# A nanobody against a Phycisphaerae helix-turn-helix protein

A tryptophan, set in a helix beside a tyrosine, is the bulkiest residue at this site on a helix-turn-helix domain protein from Phycisphaerae. The binder is a 116-residue nanobody. All structures and binding outcomes here are computational estimates, and none has been measured.

Target sequence: MQSETRLPESLSNSSDLRVWPARPAAFGELLTPIEAAQYLRLDEIDAHTPASAVRTLNYWRDKRQLKATKFARRVWYRRAELDRFMELKTEQ

Starting nanobody: EVQLVESGGGLVQAGGSLRLSCAASGSVSNFAAAGWYRQAPGKQRVVVASIVDSDFRDYSNSVKGRFTISRDNAKNTVYLQMNSLKPEDTAVYYCWLFILGRGIYWGQGTQVTVSS

The two are predicted to dock like this:
Amino acid sequence: MQSETRLPESLSNSSDLRVWPARPAAFGELLTPIEAAQYLRLDEIDAHTPASAVRTLNYWRDKRQLKATKFARRVWYRRAELDRFMELKTEQ
Amino acid sequence: EVQLVESGGGLVQAGGSLRLSCAASGSVSNFAAAGWYRQAPGKQRVVVASIVDSDFRDYSNSVKGRFTISRDNAKNTVYLQMNSLKPEDTAVYYCWLFILGRGIYWGQGTQVTVSS
Repeated sequence: MQSETRLPESLSNSSDLRVWPARPAAFGELLTPIEAAQYLRLDEIDAHTPASAVRTLNYWRDKRQLKATKFARRVWYRRAELDRFMELKTEQ
Repeated sequence: EVQLVESGGGLVQAGGSLRLSCAASGSVSNFAAAGWYRQAPGKQRVVVASIVDSDFRDYSNSVKGRFTISRDNAKNTVYLQMNSLKPEDTAVYYCWLFILGRGIYWGQGTQVTVSS
């Protein structure tokens, strides 16, 4: 079951995003947290909104399993780091 | 391919407990996340609980404090312990597993019926 566009989901515990943006046709080398979540396919989990997926990324960062790049007071993810993370997780 | 087998559903009196299991078989690697949805008759499927890795859990407000999600990595199994069951918990419960790099897999569902 799917629709062309999922209805916006309101999350009282989220201040940023409630609806997934369109998945990019191609990902760049430096990704925002939302793009990183989509790159990892976290948007396929119906239980995840963009806000909850970002919390999952933060959880992996807090456990030092996923590295982020910080500059200009923002958090970014390198595509190569996401690839490395996926490889390590599937091997374990 | 990965196949999910749900079990543990059934009929239970209000106030009672059930434990659902969702076992993964086939070419399974360590799953990064898992969870449960439920769908009551005539209603849309809704989120119940999820777990990331071994210890990052999230629950819908309607089940917090009553339901607990857990996993057993050695058995590639995820569990939903349901306590203090209410008639409104009556639904088909679906599990899902998420494997980084491979995506999400769904089970076929198990019926839970809570009688008053």

Numbering runs sequentially along each chain, without an antibody scheme. Each mutant is compared with the template, the best design so far.

## S29T/L100R

The binder's Ser29 in CDR1 grazes target Thr90, while Leu100 in CDR3 rests against target Leu40, Phe85 and Lys89. What happens with threonine and arginine in their places?

The mutant ranks worse, and its placement on the target is uncertain. Arginine probably suits this largely nonpolar patch poorly, especially beside a lysine, though S29T may contribute.

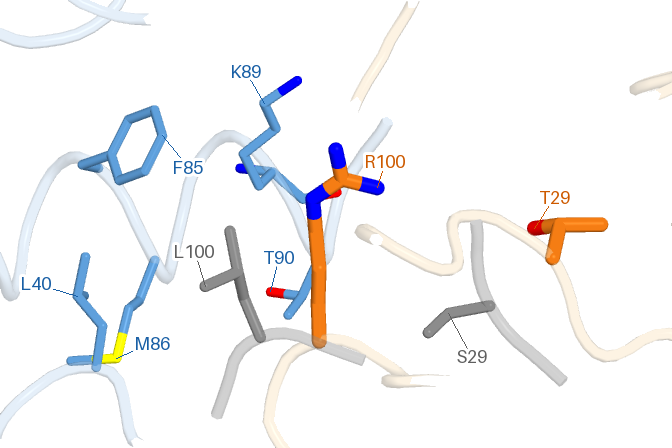
L100R and S29T overlaid on the template's pose near target Leu40, Phe85, Lys89 and Thr90, with old side chains gray, new ones orange and target residues blue. Throughout, dashed lines are the polar contacts of just the one model drawn; some don't hold up in repeat predictions, and the text doesn't count them.

## V52M/F98D

Val52 in CDR2 sits against the target's helical Thr56, Tyr59 and Trp60, and Phe98 in CDR3 covers target Arg41, Leu42 and Ile45. How do methionine and aspartate compare?

This is a poorer predicted binder, with no reliable pose. Aspartate could pair with Arg41 but likely sacrifices hydrophobic cover, and methionine may be too long for the valine's niche.

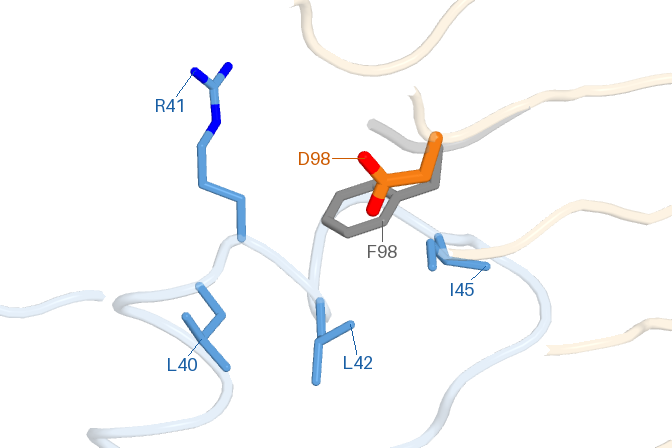
F98D overlaid on the template's pose beside target Arg41, Leu42 and Ile45.

## D53H/D55E

In CDR2, Asp53 touches target Tyr59, hydrogen-bonds to Trp60 and forms salt bridges with Lys63 and Lys89. Its neighbor Asp55 hydrogen-bonds to that same tyrosine. What follows from histidine at 53 and a longer acid at 55?

The pair ranks lower and cannot be positioned with confidence. Losing a negative charge between the target's lysines is a plausible cause.

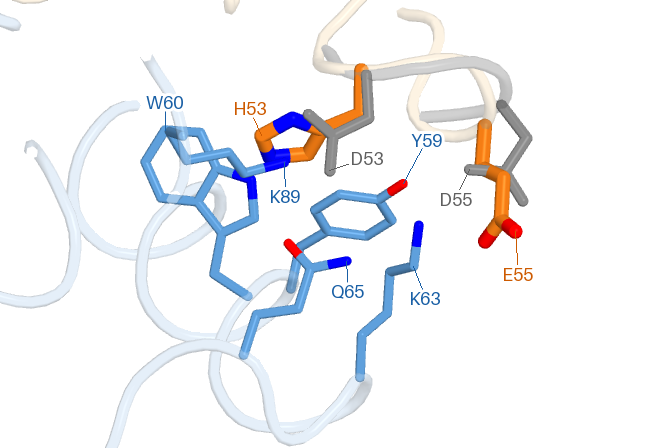
D53H and D55E overlaid on the template's pose near target Tyr59, Trp60, Lys63 and Lys89.

## D55E/G101I

Asp55 bonds to target Tyr59, and Gly101 in CDR3 only brushes target Met86. How does glutamate fare when paired with isoleucine at 101?

The combination is computed to be unfavorable, again without a dependable pose. Glutamate may overreach the tyrosine, or branched isoleucine may constrain the loop.

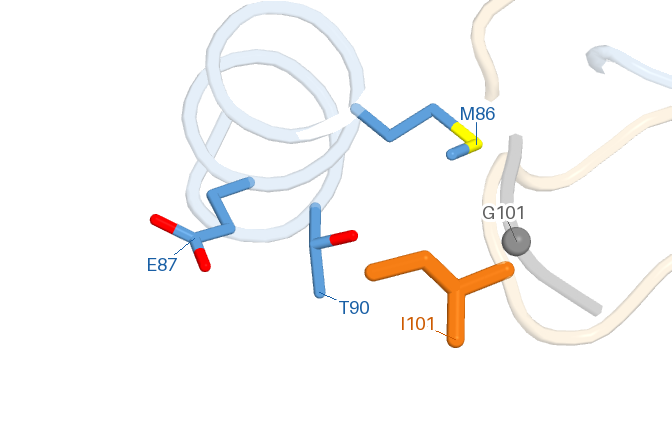
G101I near target Met86, Glu87 and Thr90.

## A33M/F56Y

Ala33 in CDR1 has no lasting contact, while Phe56 in CDR2 lies against target Arg55 and Tyr59. What do a longer side chain and an added hydroxyl do?

The mutant ranks better and becomes the template. Met33 reaches target Ile45 and His48, Tyr56 keeps only the Tyr59 contact, and the binder's Arg102 gains a backbone hydrogen bond to target Arg41. Methionine plausibly fills an empty space, although neither substitution is tested alone.

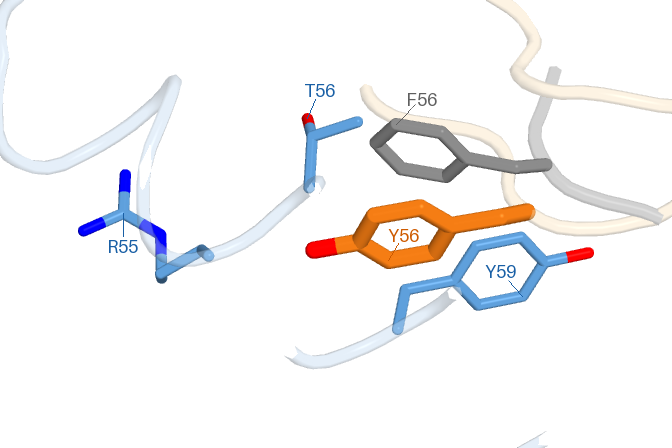
F56Y beside target Arg55, Thr56 and Tyr59.

## L100F/G101R

Leu100 meets target Leu40, Phe85 and Lys89, and the backbone of Gly101 now hydrogen-bonds to target Arg41. What comes of phenylalanine and arginine here?

The result is a far better predicted binder, and it takes over as the template. Phe100 retains leucine's partners and adds target Trp60 and Met86. Arg101 keeps the Arg41 bond, lies along target Met86 and hydrogen-bonds to the backbone of target Asp83, while the binder's Arg102 loses its bond. The ring seems to fill a hydrophobic pocket between helices as the arginine secures its rim, and either or both could drive the gain.

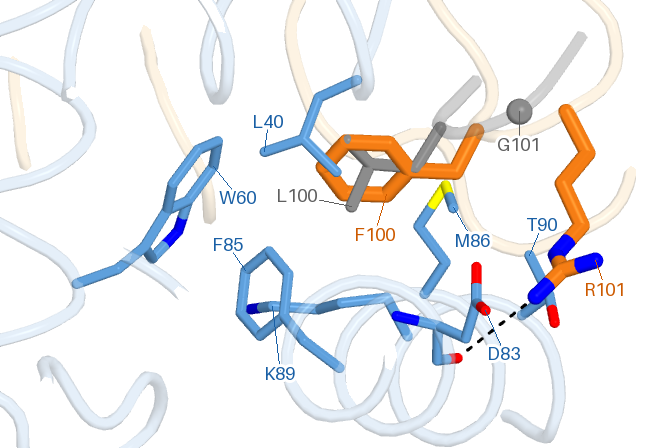
L100F and G101R among target Leu40, Trp60, Asp83, Phe85, Met86 and Lys89.

## D58E/I104L

Asp58 in CDR2 has no steady partner in this template, and Ile104 in CDR3 touches target Ile45. Do two conservative substitutions matter?

The mutant ranks about the same, so the template stays. Glu58 forms a salt bridge with target Arg55, and Leu104 still meets Ile45. The bridge may add little because water competes for both charges.

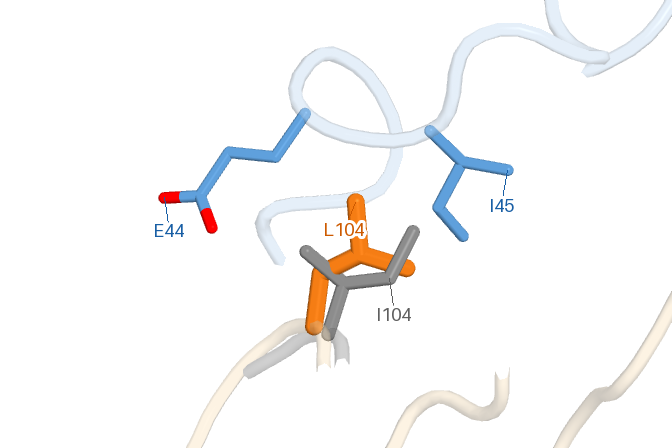
I104L beside target Glu44 and Ile45.

## Y56F/F100V/R101D

Tyr56 leans on target Tyr59, Phe100 occupies the pocket, and Arg101 engages target Arg41, Asp83 and Met86. What is the effect of phenylalanine, valine and aspartate, respectively?

This mutant ranks far lower. Phe56 still meets Tyr59, but Val100 reaches only target Met86 and Lys89, and Asp101 only Thr90. The binder's framework Tyr37 loses its bonds to the backbone of target Asp46 and Ala47, though binder Asp58 regains a bridge to target Arg55. An underfilled pocket and a reversed charge near Asp83 are likely causes.

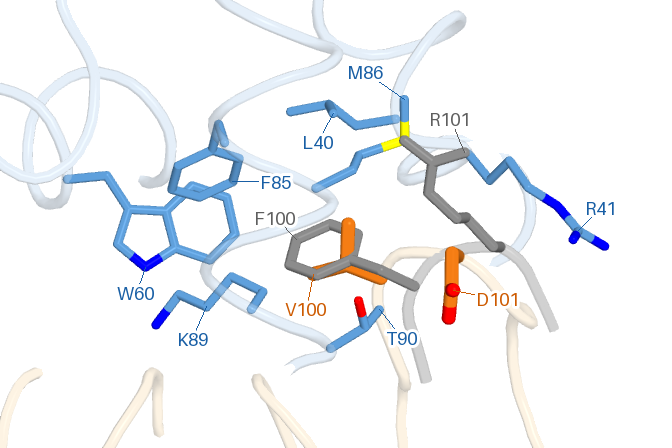
F100V and R101D near target Arg41, Trp60, Met86, Lys89 and Thr90.

## F100L/I104T

Phe100 spans the pocket from target Leu40 to Lys89, and Ile104 touches target Ile45. With Arg101 retained, how do leucine and threonine perform?

The change is computed to be strongly unfavorable. Leu100 loses target Trp60 and Met86, and Thr104 just skims target Glu44 and Ile45. Arg101 evidently cannot offset these losses, of which the missing ring is probably the greater.

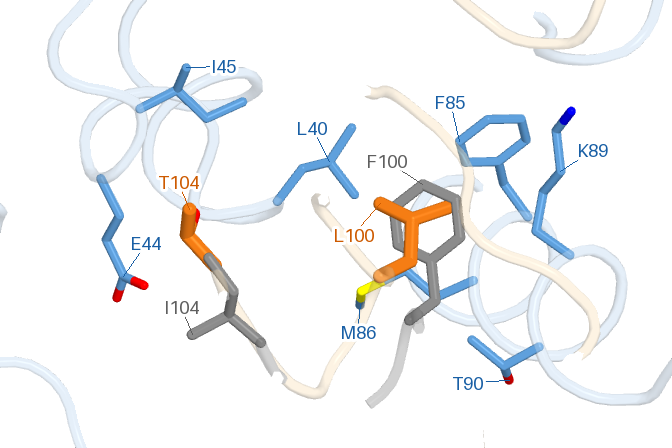
F100L and I104T near target Leu40, Ile45, Phe85 and Lys89.

## V52L/D53F/F100Y

Val52, Asp53 and Phe100 all contact target Trp60, and Asp53 also pairs with target Lys89. What happens when all three grow?

The mutant ranks much worse and has no trustworthy pose. Crowding around the tryptophan, the lost salt bridge and a hydroxyl in a nonpolar pocket could each contribute.

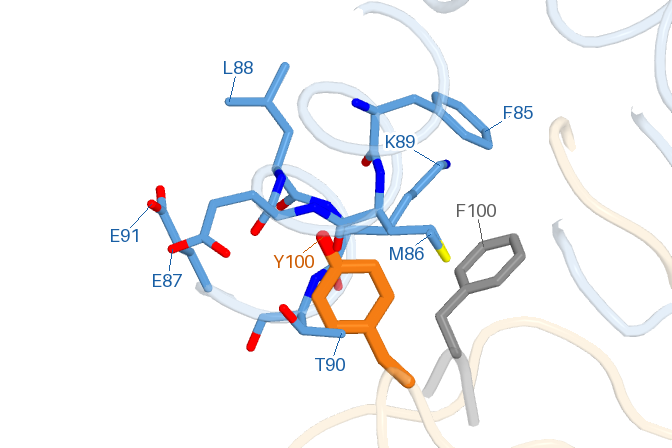
F100Y overlaid on the template's pose near target Phe85, Met86 and Lys89.

## Y56L/F98L/R101G

Tyr56 contacts target Tyr59, Phe98 covers target Arg41, Leu42 and Ile45, and Arg101 lines the pocket's rim. How do two leucines and a glycine compare?

They make a far poorer predicted binder. Leu56 keeps Tyr59, but Leu98 holds only Ile45 and Gly101 has no stable contact. The binder's Ile104 picks up target Glu44. Since Phe100 is still present, its ring alone appears insufficient.

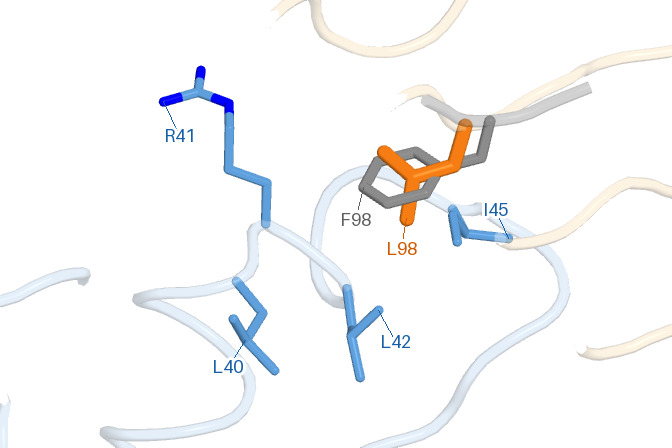
F98L beside target Arg41, Leu42 and Ile45.

## V52I/Y56F

Val52 touches target Thr56, Tyr59 and Trp60, and Tyr56 shares Tyr59. What does adding a carbon to one and removing the other's hydroxyl do?

The mutant ranks lower. Both new residues keep their partners, but the binder's Asp53 no longer rests against target Tyr59. Isoleucine may nudge CDR2 out of place, though the contacts explain little here.

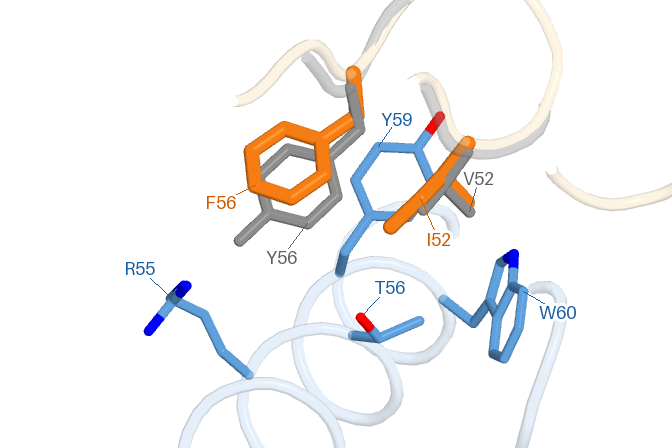
V52I and Y56F beside target Thr56, Tyr59 and Trp60.

## A32I/R57A/F100L

Ala32 in CDR1 and Arg57 in CDR2 lack steady contacts, whereas Phe100 fills the pocket. What results from enlarging the first and shrinking the other two?

The trio is computed to be unfavorable. Ile32 reaches target Trp60, Phe85 and Lys89, Leu100 keeps only Met86 and Lys89, and Ala57 stays unengaged. The binder's Asp53 gains a hydrogen bond to target Tyr59. Isoleucine may partly replace the ring, which would fit a smaller loss than with F100L/I104T.

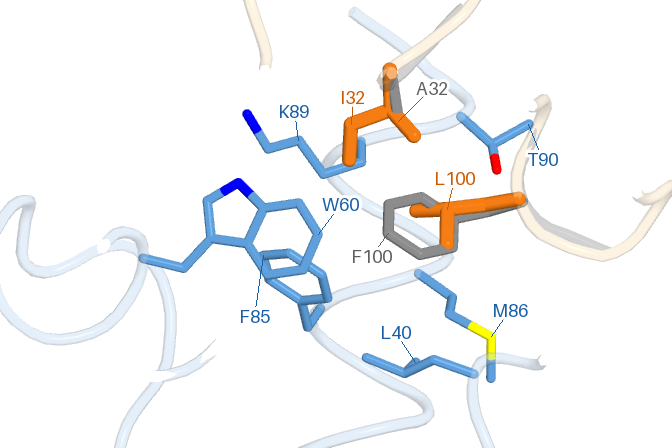
F100L and A32I near target Trp60, Phe85, Met86 and Lys89.

## D55I/F100W/G103K

Asp55 now binds target Tyr59 and Lys63, Phe100 sits in the pocket, and Gly103 in CDR3 grazes target Arg41 and Glu44. How do isoleucine, tryptophan and lysine fare?

The mutant ranks far worse, with its position unresolved. Isoleucine cannot make the aspartate's polar bonds, and tryptophan may be too large for the pocket.

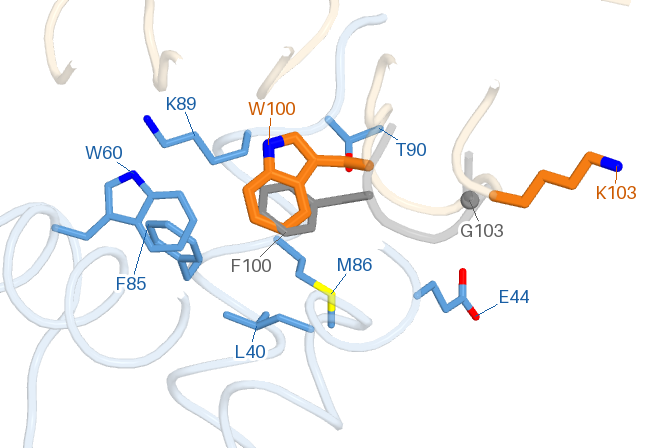
F100W and G103K near target Glu44, Trp60, Phe85 and Met86.

## Y56K/F100G/R102F

Tyr56 meets target Tyr59, Phe100 reaches target Trp60 and Phe85, and Arg102 lightly contacts target Arg41. What if 56 becomes lysine and the CDR3 ring moves to 102, leaving glycine?

This is a much poorer predicted binder, and no convincing pose emerges. Glycine presumably leaves the pocket empty, while Lys56 may repel target Arg55.

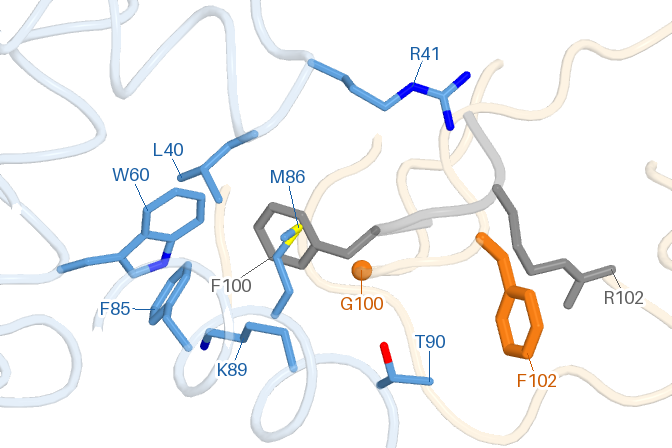
F100G and R102F near target Arg41, Trp60, Phe85 and Met86.

## F98Y/F100Y/R102L

Phe98 and Phe100 cover the target's hydrophobic patches around Ile45 and Phe85, and Arg102 skims target Arg41. What do two hydroxyls and a leucine bring?

The mutant ranks far lower and is not reliably placed. Burying hydroxyls without partners may be costly, as the other F100Y mutant also suggests, but neither isolates that substitution.

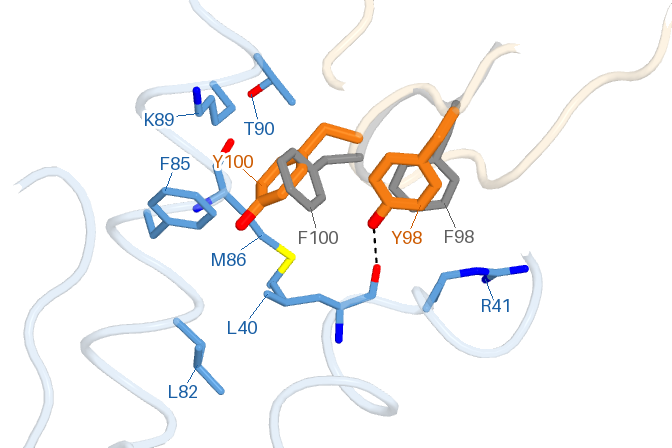
F100Y and F98Y near target Leu40, Arg41, Phe85 and Met86.

## F31Y/R57P/I104T

Phe31 in CDR1 and Arg57 have no persistent target contact, and Ile104 touches target Ile45. What is the effect of tyrosine, proline and threonine?

The mutant ranks higher and becomes the template. Tyr31 and Pro57 remain unengaged, and Thr104 only brushes Ile45. The binder's Asn30 gains a hydrogen bond to the backbone of target Lys89, while binder Tyr37 stops resting against target Ala47. These contacts do not clearly explain the gain, though proline might stiffen CDR2. Since I104T is tolerated here, F100L looks the likelier cause of the F100L/I104T loss.

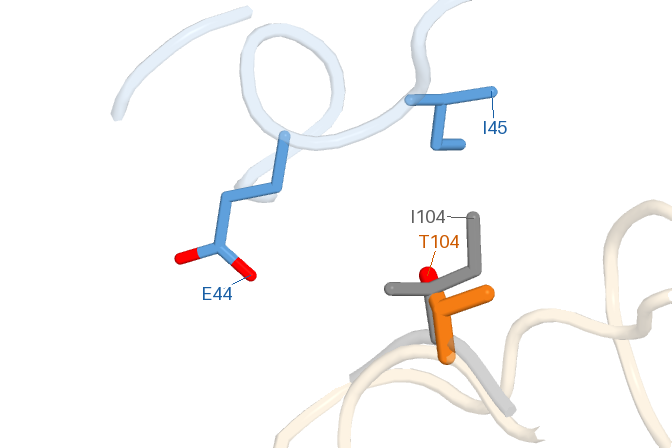
I104T beside target Glu44 and Ile45.

## V28T/S54D

Neither Val28 in CDR1 nor Ser54 in CDR2 consistently touches the target. Does greater polarity change anything?

The ranking is essentially unchanged, and the template is kept. Thr28 and Asp54 find no steady partners either, suggesting that an added acid needs to reach a target charge to matter.

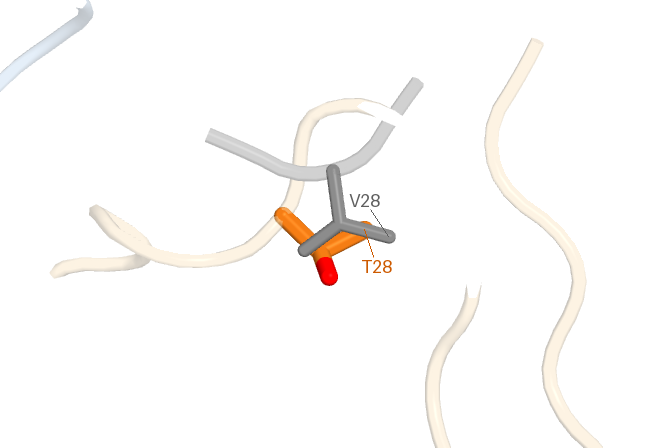
V28T, with no target residue close enough to be drawn.

## F98P/F100T

Phe98 lies against target Arg41 and Ile45, and Phe100 remains in its pocket. How do proline and threonine compare with these rings?

The pair is computed to be highly unfavorable, with no credible pose. Both hydrophobic patches probably lose their cover, and proline may also distort CDR3.

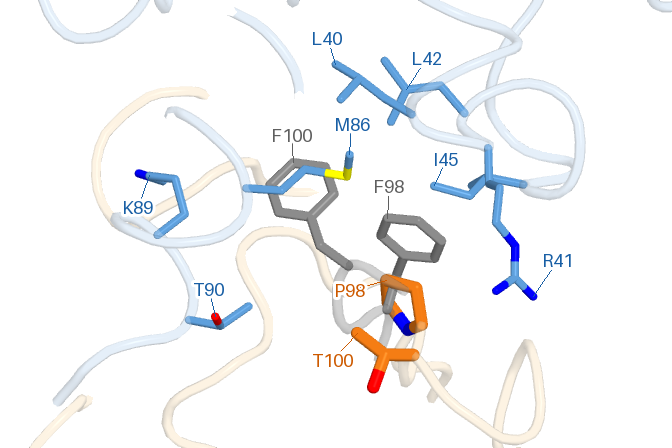
F98P and F100T overlaid on the template's pose near target Arg41, Ile45, Met86 and Lys89.

## What this target wants

The best design carries F31Y/A33M/F56Y/R57P/L100F/G101R/I104T. It ranks far better than the start, and its interface is predicted with confidence.

Final nanobody: EVQLVESGGGLVQAGGSLRLSCAASGSVSNYAMAGWYRQAPGKQRVVVASIVDSDYPDYSNSVKGRFTISRDNAKNTVYLQMNSLKPEDTAVYYCWLFIFRRGTYWGQGTQVTVSS

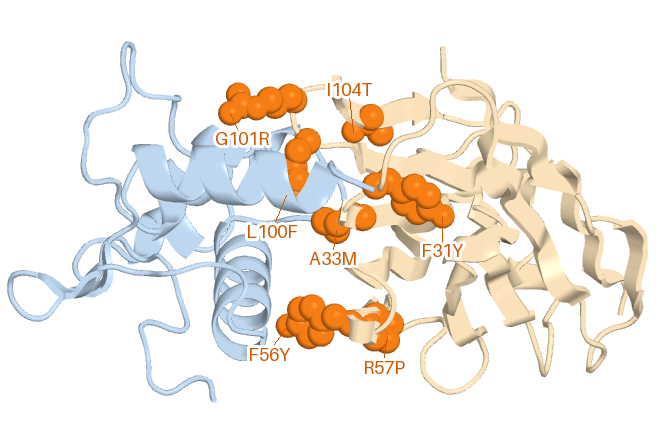
The whole final complex, with the target pale blue, the binder pale orange and side chains that differ from the start as orange spheres.

The predictions favor phenylalanine at binder position 100, in the pocket formed by target Leu40, Trp60, Phe85, Met86 and Lys89. Beside it they favor Arg101, which in the final model bonds through its backbone to target Arg41 and forms a salt bridge with target Asp83. The binder's Met33, Trp96 and Phe98 supply hydrophobic cover for target Ile45, while its Tyr37 bonds to the backbone of target Asp46 and Ala47.

In CDR2, the favored arrangement is a compact Val52 against target Trp60, Tyr56 against target Tyr59, and short acids at 53 and 55, which together engage those rings and target Lys63 and Lys89. Binder positions 28, 54, 58 and 104 appear more permissive.

Because every mutant combines substitutions, individual preferences remain inferences. The predictions argue against smaller, larger or more polar replacements for the binder's Phe98 and Phe100, against enlarging Val52, and against giving up Asp53, Asp55 or Arg101.